# Fitting a nanobody to a YCII-related domain

The surface this nanobody covers is a patch of β-strands bordered by a short helical stretch and loops. It belongs to a YCII-related domain-containing protein from Pectobacterium, and it presents threonines, tyrosine rings and backbone groups available for hydrogen bonding.

Target sequence: MHEHKTAEFQVTLCLAAESARRTPCRSGYRPNHKDPVSGAYFMGQFHFDGEIAAGETTSATVTVIASAEQVDTLSRVGTWTLWEGPHYIGYVTLNQ

Starting nanobody: EVQLVESGGGLVQAGGSLRLSCVASGITDGLKSSAWYRQPPGNERDWVATINNVNIFYADSVKGRFTVSRDNAKNTLYLQMNSLEPEDTATYYCWDVQRNIWGQGTLVTVSS

Co-folded model of the target and the binder:
Amino acid sequence: MHEHKTAEFQVTLCLAAESARRTPCRSGYRPNHKDPVSGAYFMGQFHFDGEIAAGETTSATVTVIASAEQVDTLSRVGTWTLWEGPHYIGYVTLNQ
Amino acid sequence: EVQLVESGGGLVQAGGSLRLSCVASGITDGLKSSAWYRQPPGNERDWVATINNVNIFYADSVKGRFTVSRDNAKNTLYLQMNSLEPEDTATYYCWDVQRNIWGQGTLVTVSS
């Protein structure tokens, strides 16, 4: 039986220039996050100032809900992808 | 139009070294977040190392033996592999995270 926990990361949120997304994102954005090792999806919500459009980046805090193992994976790998349905939207990188 | 091509793989004796390259073509803004993965024969793809504009991360199994680097003038990602062990035998793939594209891989075989 797995347990999910809440964890918070300081990140750079990057929307791909060729993202299928047509409208800017605002704080509270909650795409599907993809585990960079297992490929499993997990929940995460971004908090940042202003709006961000395709091809742009911003500093953000992301709050994820994931297992302890997944949180460890995120902190070790330092980057993962973001999706809306089957569509690649962008990626995240950890700040130091 | 972006393509990644890995090279530098081959057969090497345990304790030896290899340097892998991943050349990206068709990009205009350089490599930013990039990673190396590997897939041992008959096993799932494992993460090896990540390099981004802020940090470099390594899997525990390769720390101190492998070094990732990049040369954005050549749009090339490198993986220097030292003190190779038979367990490092795998097909090595580069991943351009920002564009979510993968190379086709280069095979590394470490003989004992």

Residues are numbered sequentially along each chain, without an antibody numbering scheme. The nanobody's CDR3 loop lies against target T79, T81, Y88 and Y91, while CDR1 reaches T79 and Y91. CDR2 covers target R76 through T79, along with T93 and N95, and the framework meets P36, R76 and V77.

Every structure and every shift in binding described here comes from computation, with nothing measured at the bench. Each round makes one swap in the parent sequence, meaning the best design so far, and is judged against it.

## Round 1: F57V

The binder's F57, in CDR2, rests against target R76, V77 and G78. What happens when valine replaces the ring?

The predicted loss is large, and F57 stays. The variant cannot be placed reliably on the target. Valine is hydrophobic too, but it is probably too short to cover the end of the helix as a broad ring does.

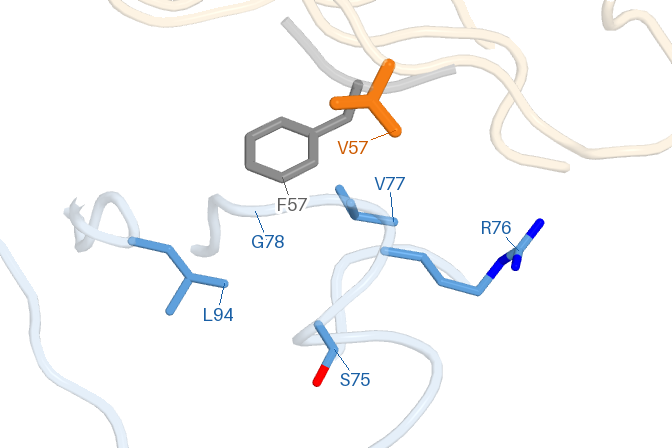
F57V near target S75, R76, V77, G78 and L94, with the old side chain gray, the new one orange and target residues blue. In every panel, a dashed line is a polar contact in that particular model; a bond that most other predictions lack is treated as absent in the text.

## Round 2: Q98E

In CDR3, Q98 lies against target Y91 and hydrogen-bonds through its backbone to target Y88. How does glutamate, similar in shape but negatively charged, compare?

It underperforms badly in silico and is dropped. No dependable binding arrangement emerges. Since glutamate offers the same backbone, the cost may come from partly burying a charge beside the tyrosines.

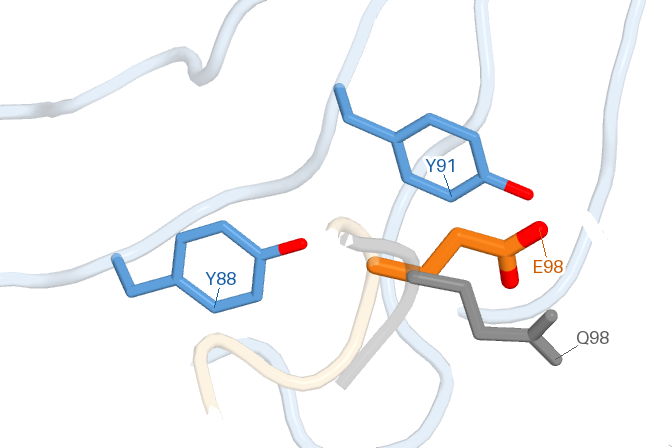
Q98E laid onto the earlier design's pose, beside target Y88 and Y91.

## Round 3: F57Y

Suppose the binder's F57 keeps the ring that meets target R76, V77 and G78, but acquires a hydroxyl. Does that matter?

The swap is predicted to be neutral, so the parent sequence stands. Tyrosine touches the same residues, and binder N55 gains a hydrogen bond to the backbone of target Q96. Set beside the valine result, this suggests that the aromatic ring is the important feature.

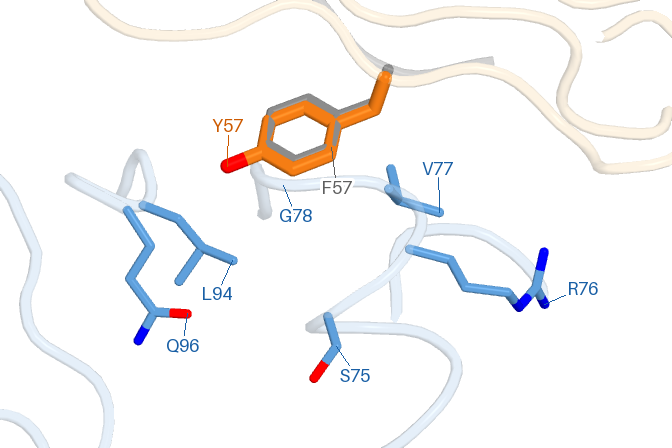
F57Y with target S75, R76, V77, G78, L94 and Q96.

## Round 4: N52A

N52 in CDR2 leans on target T93. What follows from trimming it to alanine?

Predicted binding is about unchanged, and N52 is retained. Alanine still reaches T93, so a small side chain seems sufficient for this contact, even without the amide.

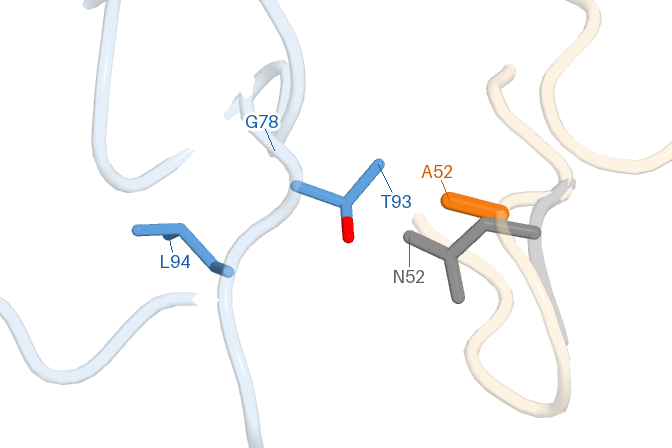
N52A beside target G78, T93 and L94.

## Round 5: T50Y

T50, also in CDR2, hydrogen-bonds to the backbone of target V77 and sits against target T79. How does a tyrosine fare here?

It is predicted to be strongly deleterious and is discarded. The modelled complex has no trustworthy arrangement. A likely explanation is that threonine holds its hydroxyl at the distance the bond needs, in a space too tight for a ring.

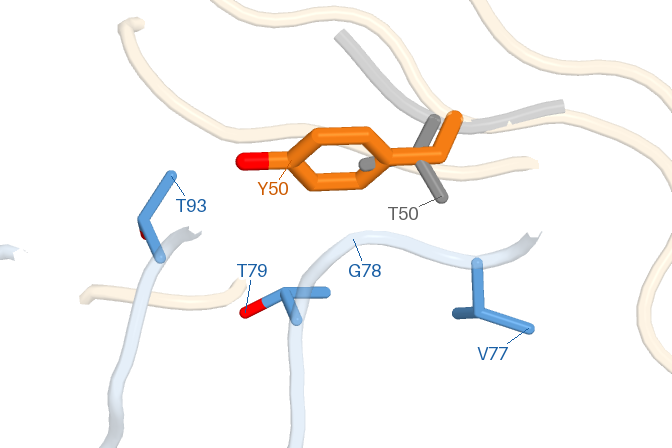
T50Y among target V77, G78, T79 and T93.

## Round 6: V54K

The hydrophobic V54 of CDR2 touches N95, near the end of the target chain. What does a long, positively charged lysine do in its place?

This variant outperforms the parent sequence in silico, and V54K is carried forward. Lysine only grazes N95, so tighter packing does not explain the gain. A flexible, polar side chain may simply suit this edge of the interface better than valine.

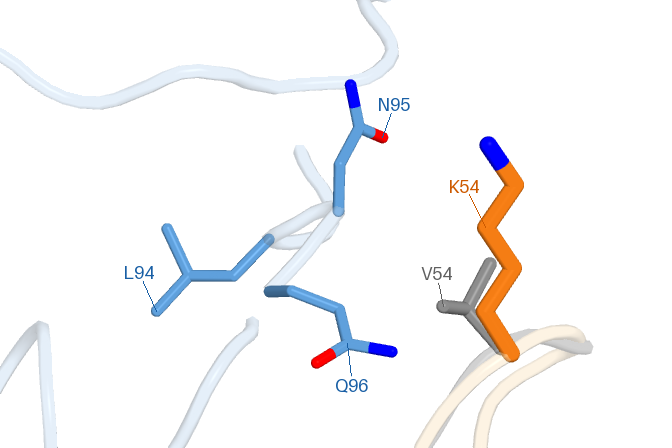
V54K near target L94, N95 and Q96.

## Round 7: N52G

Binder N52 meets target T93, now in a loop carrying K54. What if glycine removes its side chain altogether?

The result is a predicted loss, and the swap is set aside. Position 52 no longer keeps hold of the target, although binder F57 picks up a contact with target Q96. Given that alanine is tolerated, glycine probably gives up the minimum needed to reach T93, or makes the loop too flexible.

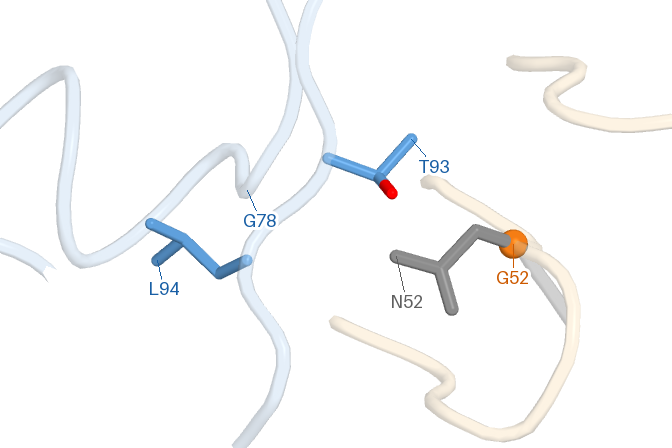
N52G beside target G78, T93 and L94.

## Round 8: S33H

S33 in CDR1 hydrogen-bonds to target T79 and touches target Y91. Histidine can also form hydrogen bonds, so how does it compare?

It underperforms by a wide margin in silico, leaving S33 in place. Histidine contacts Y91 and T93 but lacks the bond to T79. Binder T50 also loses touch with T79, and binder N55 loses the hydrogen bonds it makes in the parent sequence to the backbone of target L94 and N95. The larger side chain seems to disturb the neighboring loop's fit.

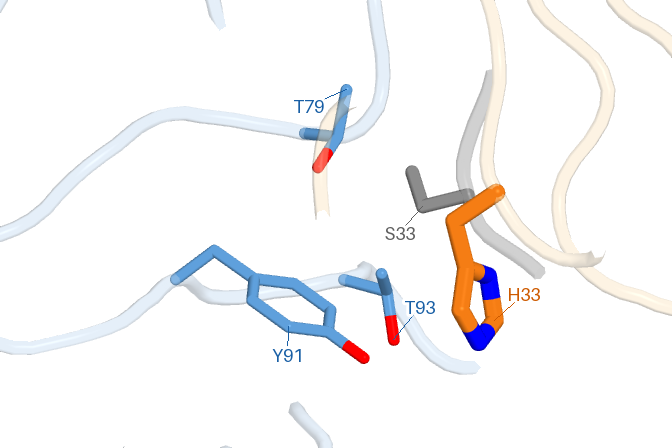
S33H with target T79, Y91 and T93.

## Round 9: Q98M

Binder Q98 has its side chain on target Y91 and its backbone bonded to target Y88. What comes of an uncharged, hydrophobic methionine?

A large predicted loss follows, and glutamine stays. Methionine preserves both interactions, so the contacts do not explain the result. With glutamate also disfavored, the neutral amide itself may matter.

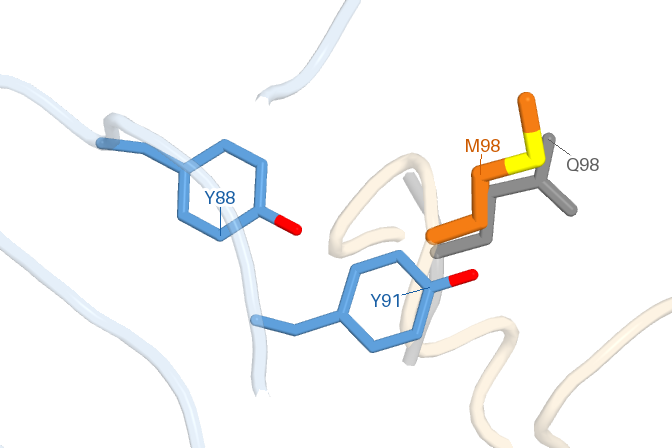
Q98M beside target Y88 and Y91.

## Round 10: K54Q

Binder K54 makes only glancing contact with target N95. Does exchanging it for uncharged glutamine change anything?

The two come out about level in silico, and K54 remains. Glutamine brushes target N95 and Q96, while binder N55 loses its bond to the N95 backbone. The positive charge therefore seems dispensable, and lysine's advantage over valine more likely reflects polarity or flexibility.

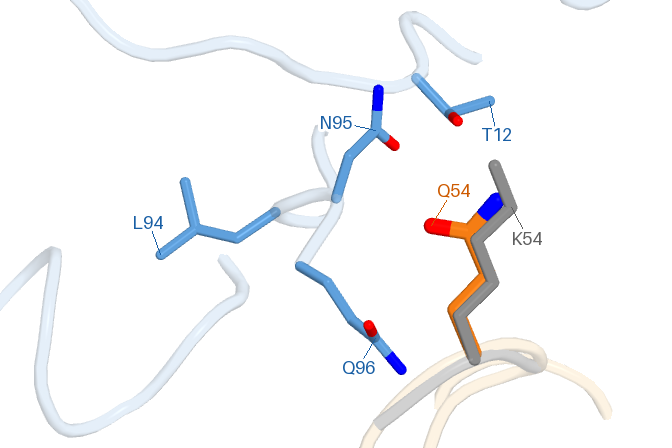
K54Q near target T12, L94, N95 and Q96.

## Round 11: V97M

V97 in CDR3 nestles against target T79 and Y91, and its backbone bonds to target Y88. What is the effect of a longer hydrophobic side chain?

Methionine is predicted to be deleterious and is not kept. It holds on to Y88 and Y91 but loses T79, and the nanobody settles differently. Binder S33 switches its hydrogen bond from target T79 to Y91, and binder Y37 loses its bond to the backbone of target P36. Binder W47 trades target R76 for P36, while binder F57 reaches T79. The extra length plausibly pushes the interface out of register.

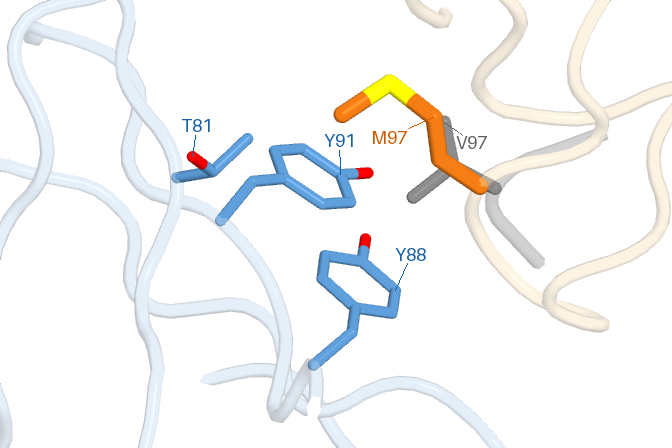
V97M with target T81, Y88 and Y91, the old binder laid onto the new pose.

## Round 12: N100F

N100 in CDR3 lies against target Y88. What happens when phenylalanine puts a second ring next to that tyrosine?

The variant underperforms severely in silico, so N100 is retained. No convincing placement on the target is found. An aromatic neighbor does not guarantee stacking, and there may be too little room here for the rings to align.

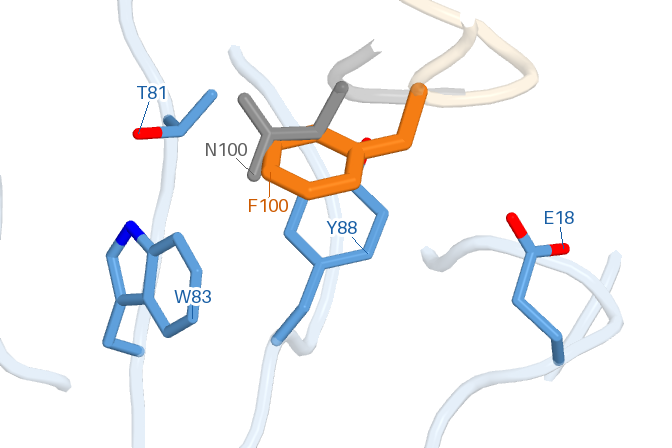
N100F among target E18, T81, W83 and Y88.

## Round 13: S33Y

Binder S33 bonds to target T79 and sits beside target Y91. How does tyrosine, which also carries a hydroxyl, behave there?

The predicted loss is steep, and serine stays. Like histidine, tyrosine touches Y91 and T93 without bonding to T79. Binder N52 gains hydrogen bonds to target T93 and the L94 backbone, but binder N55 loses its bonds to the L94 and N95 backbone, and binder F57 leaves target V77. Both rings appear too large for serine's place.

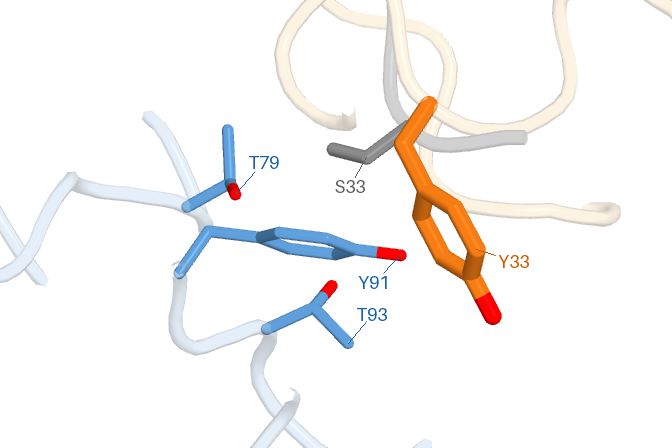
S33Y with target T79, Y91 and T93.

## Round 14: N53V

N53 sits in CDR2 without any lasting contact with the target. What does valine do at such a position?

The swap is predicted to be beneficial, and N53V joins V54K in the parent sequence. Valine makes no persistent contact either, but neighboring N52 gains a hydrogen bond to the backbone of target G78. The benefit may be indirect, with the β-branched valine favoring a loop shape that positions its neighbor.

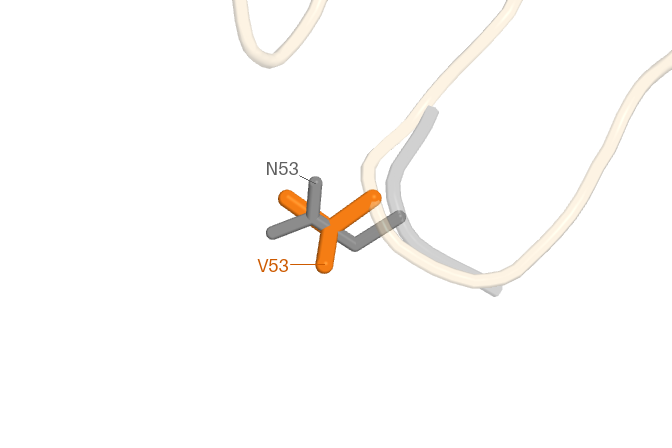
N53V, with no target residue close enough to be drawn.

## Round 15: T50Y

Binder T50 still bonds to the backbone of target V77 and touches target T79. With V53 and K54 now in its loop, does tyrosine get a different answer?

Again the predicted loss is large, and the swap is rejected. The nanobody again lacks a well-defined position on the target, suggesting that the loop changes open no room for a ring.

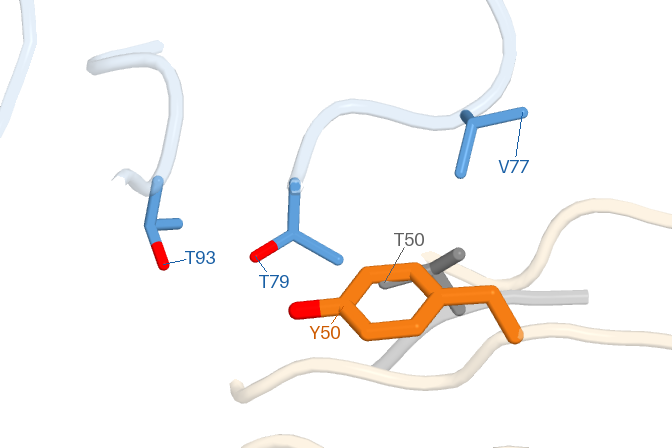
T50Y beside target V77, T79 and T93.

## Round 16: T50M

Methionine is slimmer and more flexible than tyrosine. How does it fare in place of binder T50, against target T79 and the V77 backbone?

It too is predicted to be strongly deleterious, and T50 remains. The complex cannot be modelled with any certainty. Both replacements are longer than threonine and lack its close-set hydroxyl, so crowding, loss of the hydrogen bond, or both could be responsible.

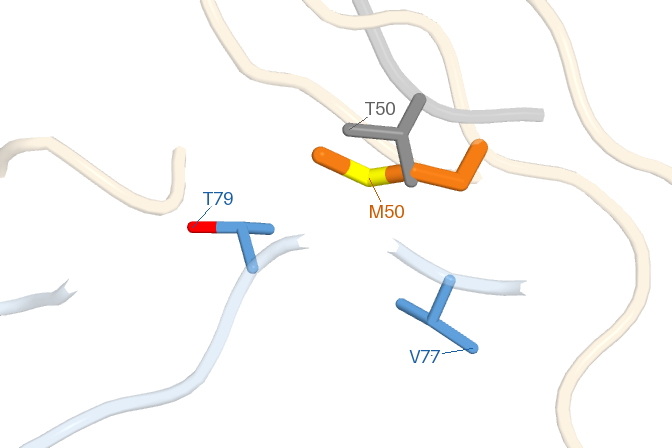
T50M beside target V77 and T79.

## The resulting design

The best design overall carries N53V and V54K, and it far outperforms the starting nanobody in silico.

Final nanobody: EVQLVESGGGLVQAGGSLRLSCVASGITDGLKSSAWYRQPPGNERDWVATINVKNIFYADSVKGRFTVSRDNAKNTLYLQMNSLEPEDTATYYCWDVQRNIWGQGTLVTVSS

Its interface is predicted with confidence and keeps the starting contacts, apart from the packing at position 54. In addition, binder N52 and N55 bond to the backbone of target G78 and L94 respectively, binder F57 reaches L94, and framework D60 forms a salt bridge with target R76.

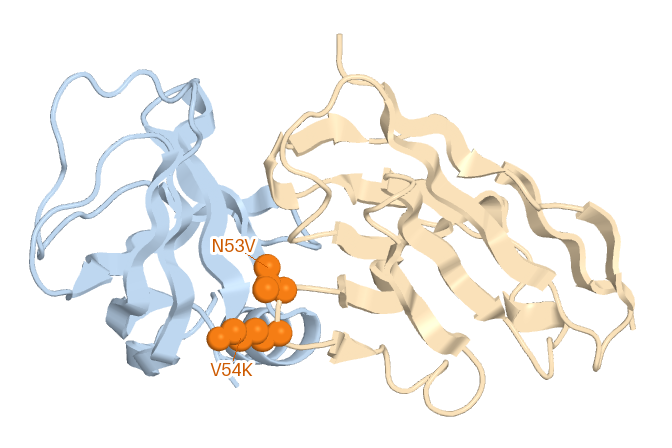
The whole final complex, with the target pale blue, the binder pale orange and the side chains changed by N53V and V54K as orange spheres.

## What this target wants from a binder

The predictions favor small hydroxyl-bearing side chains at binder positions 33 and 50, bonding to target T79 and the V77 backbone. They favor an aromatic ring at 57, either phenylalanine or tyrosine, over target R76 through G78. Against target Y88 and Y91, they prefer a compact valine at 97 and neutral amides at 98 and 100. Binder Y37, W47, N55, D60 and W95 also support the modelled interface, though no swap tests them.

The predicted gains lie at the rim, in CDR2: valine at 53, and a long polar residue at 54, where lysine and glutamine do about equally well. Position 52 appears to need at least a small side chain to meet target T93.

The changes to avoid, on these predictions, are extra bulk at 33, 50, 97 or 100, loss of the ring at 57, glycine at 52, and glutamate or methionine at 98. This surface seems to favor a binder that preserves the close fit at the center and adjusts the loop at its edge.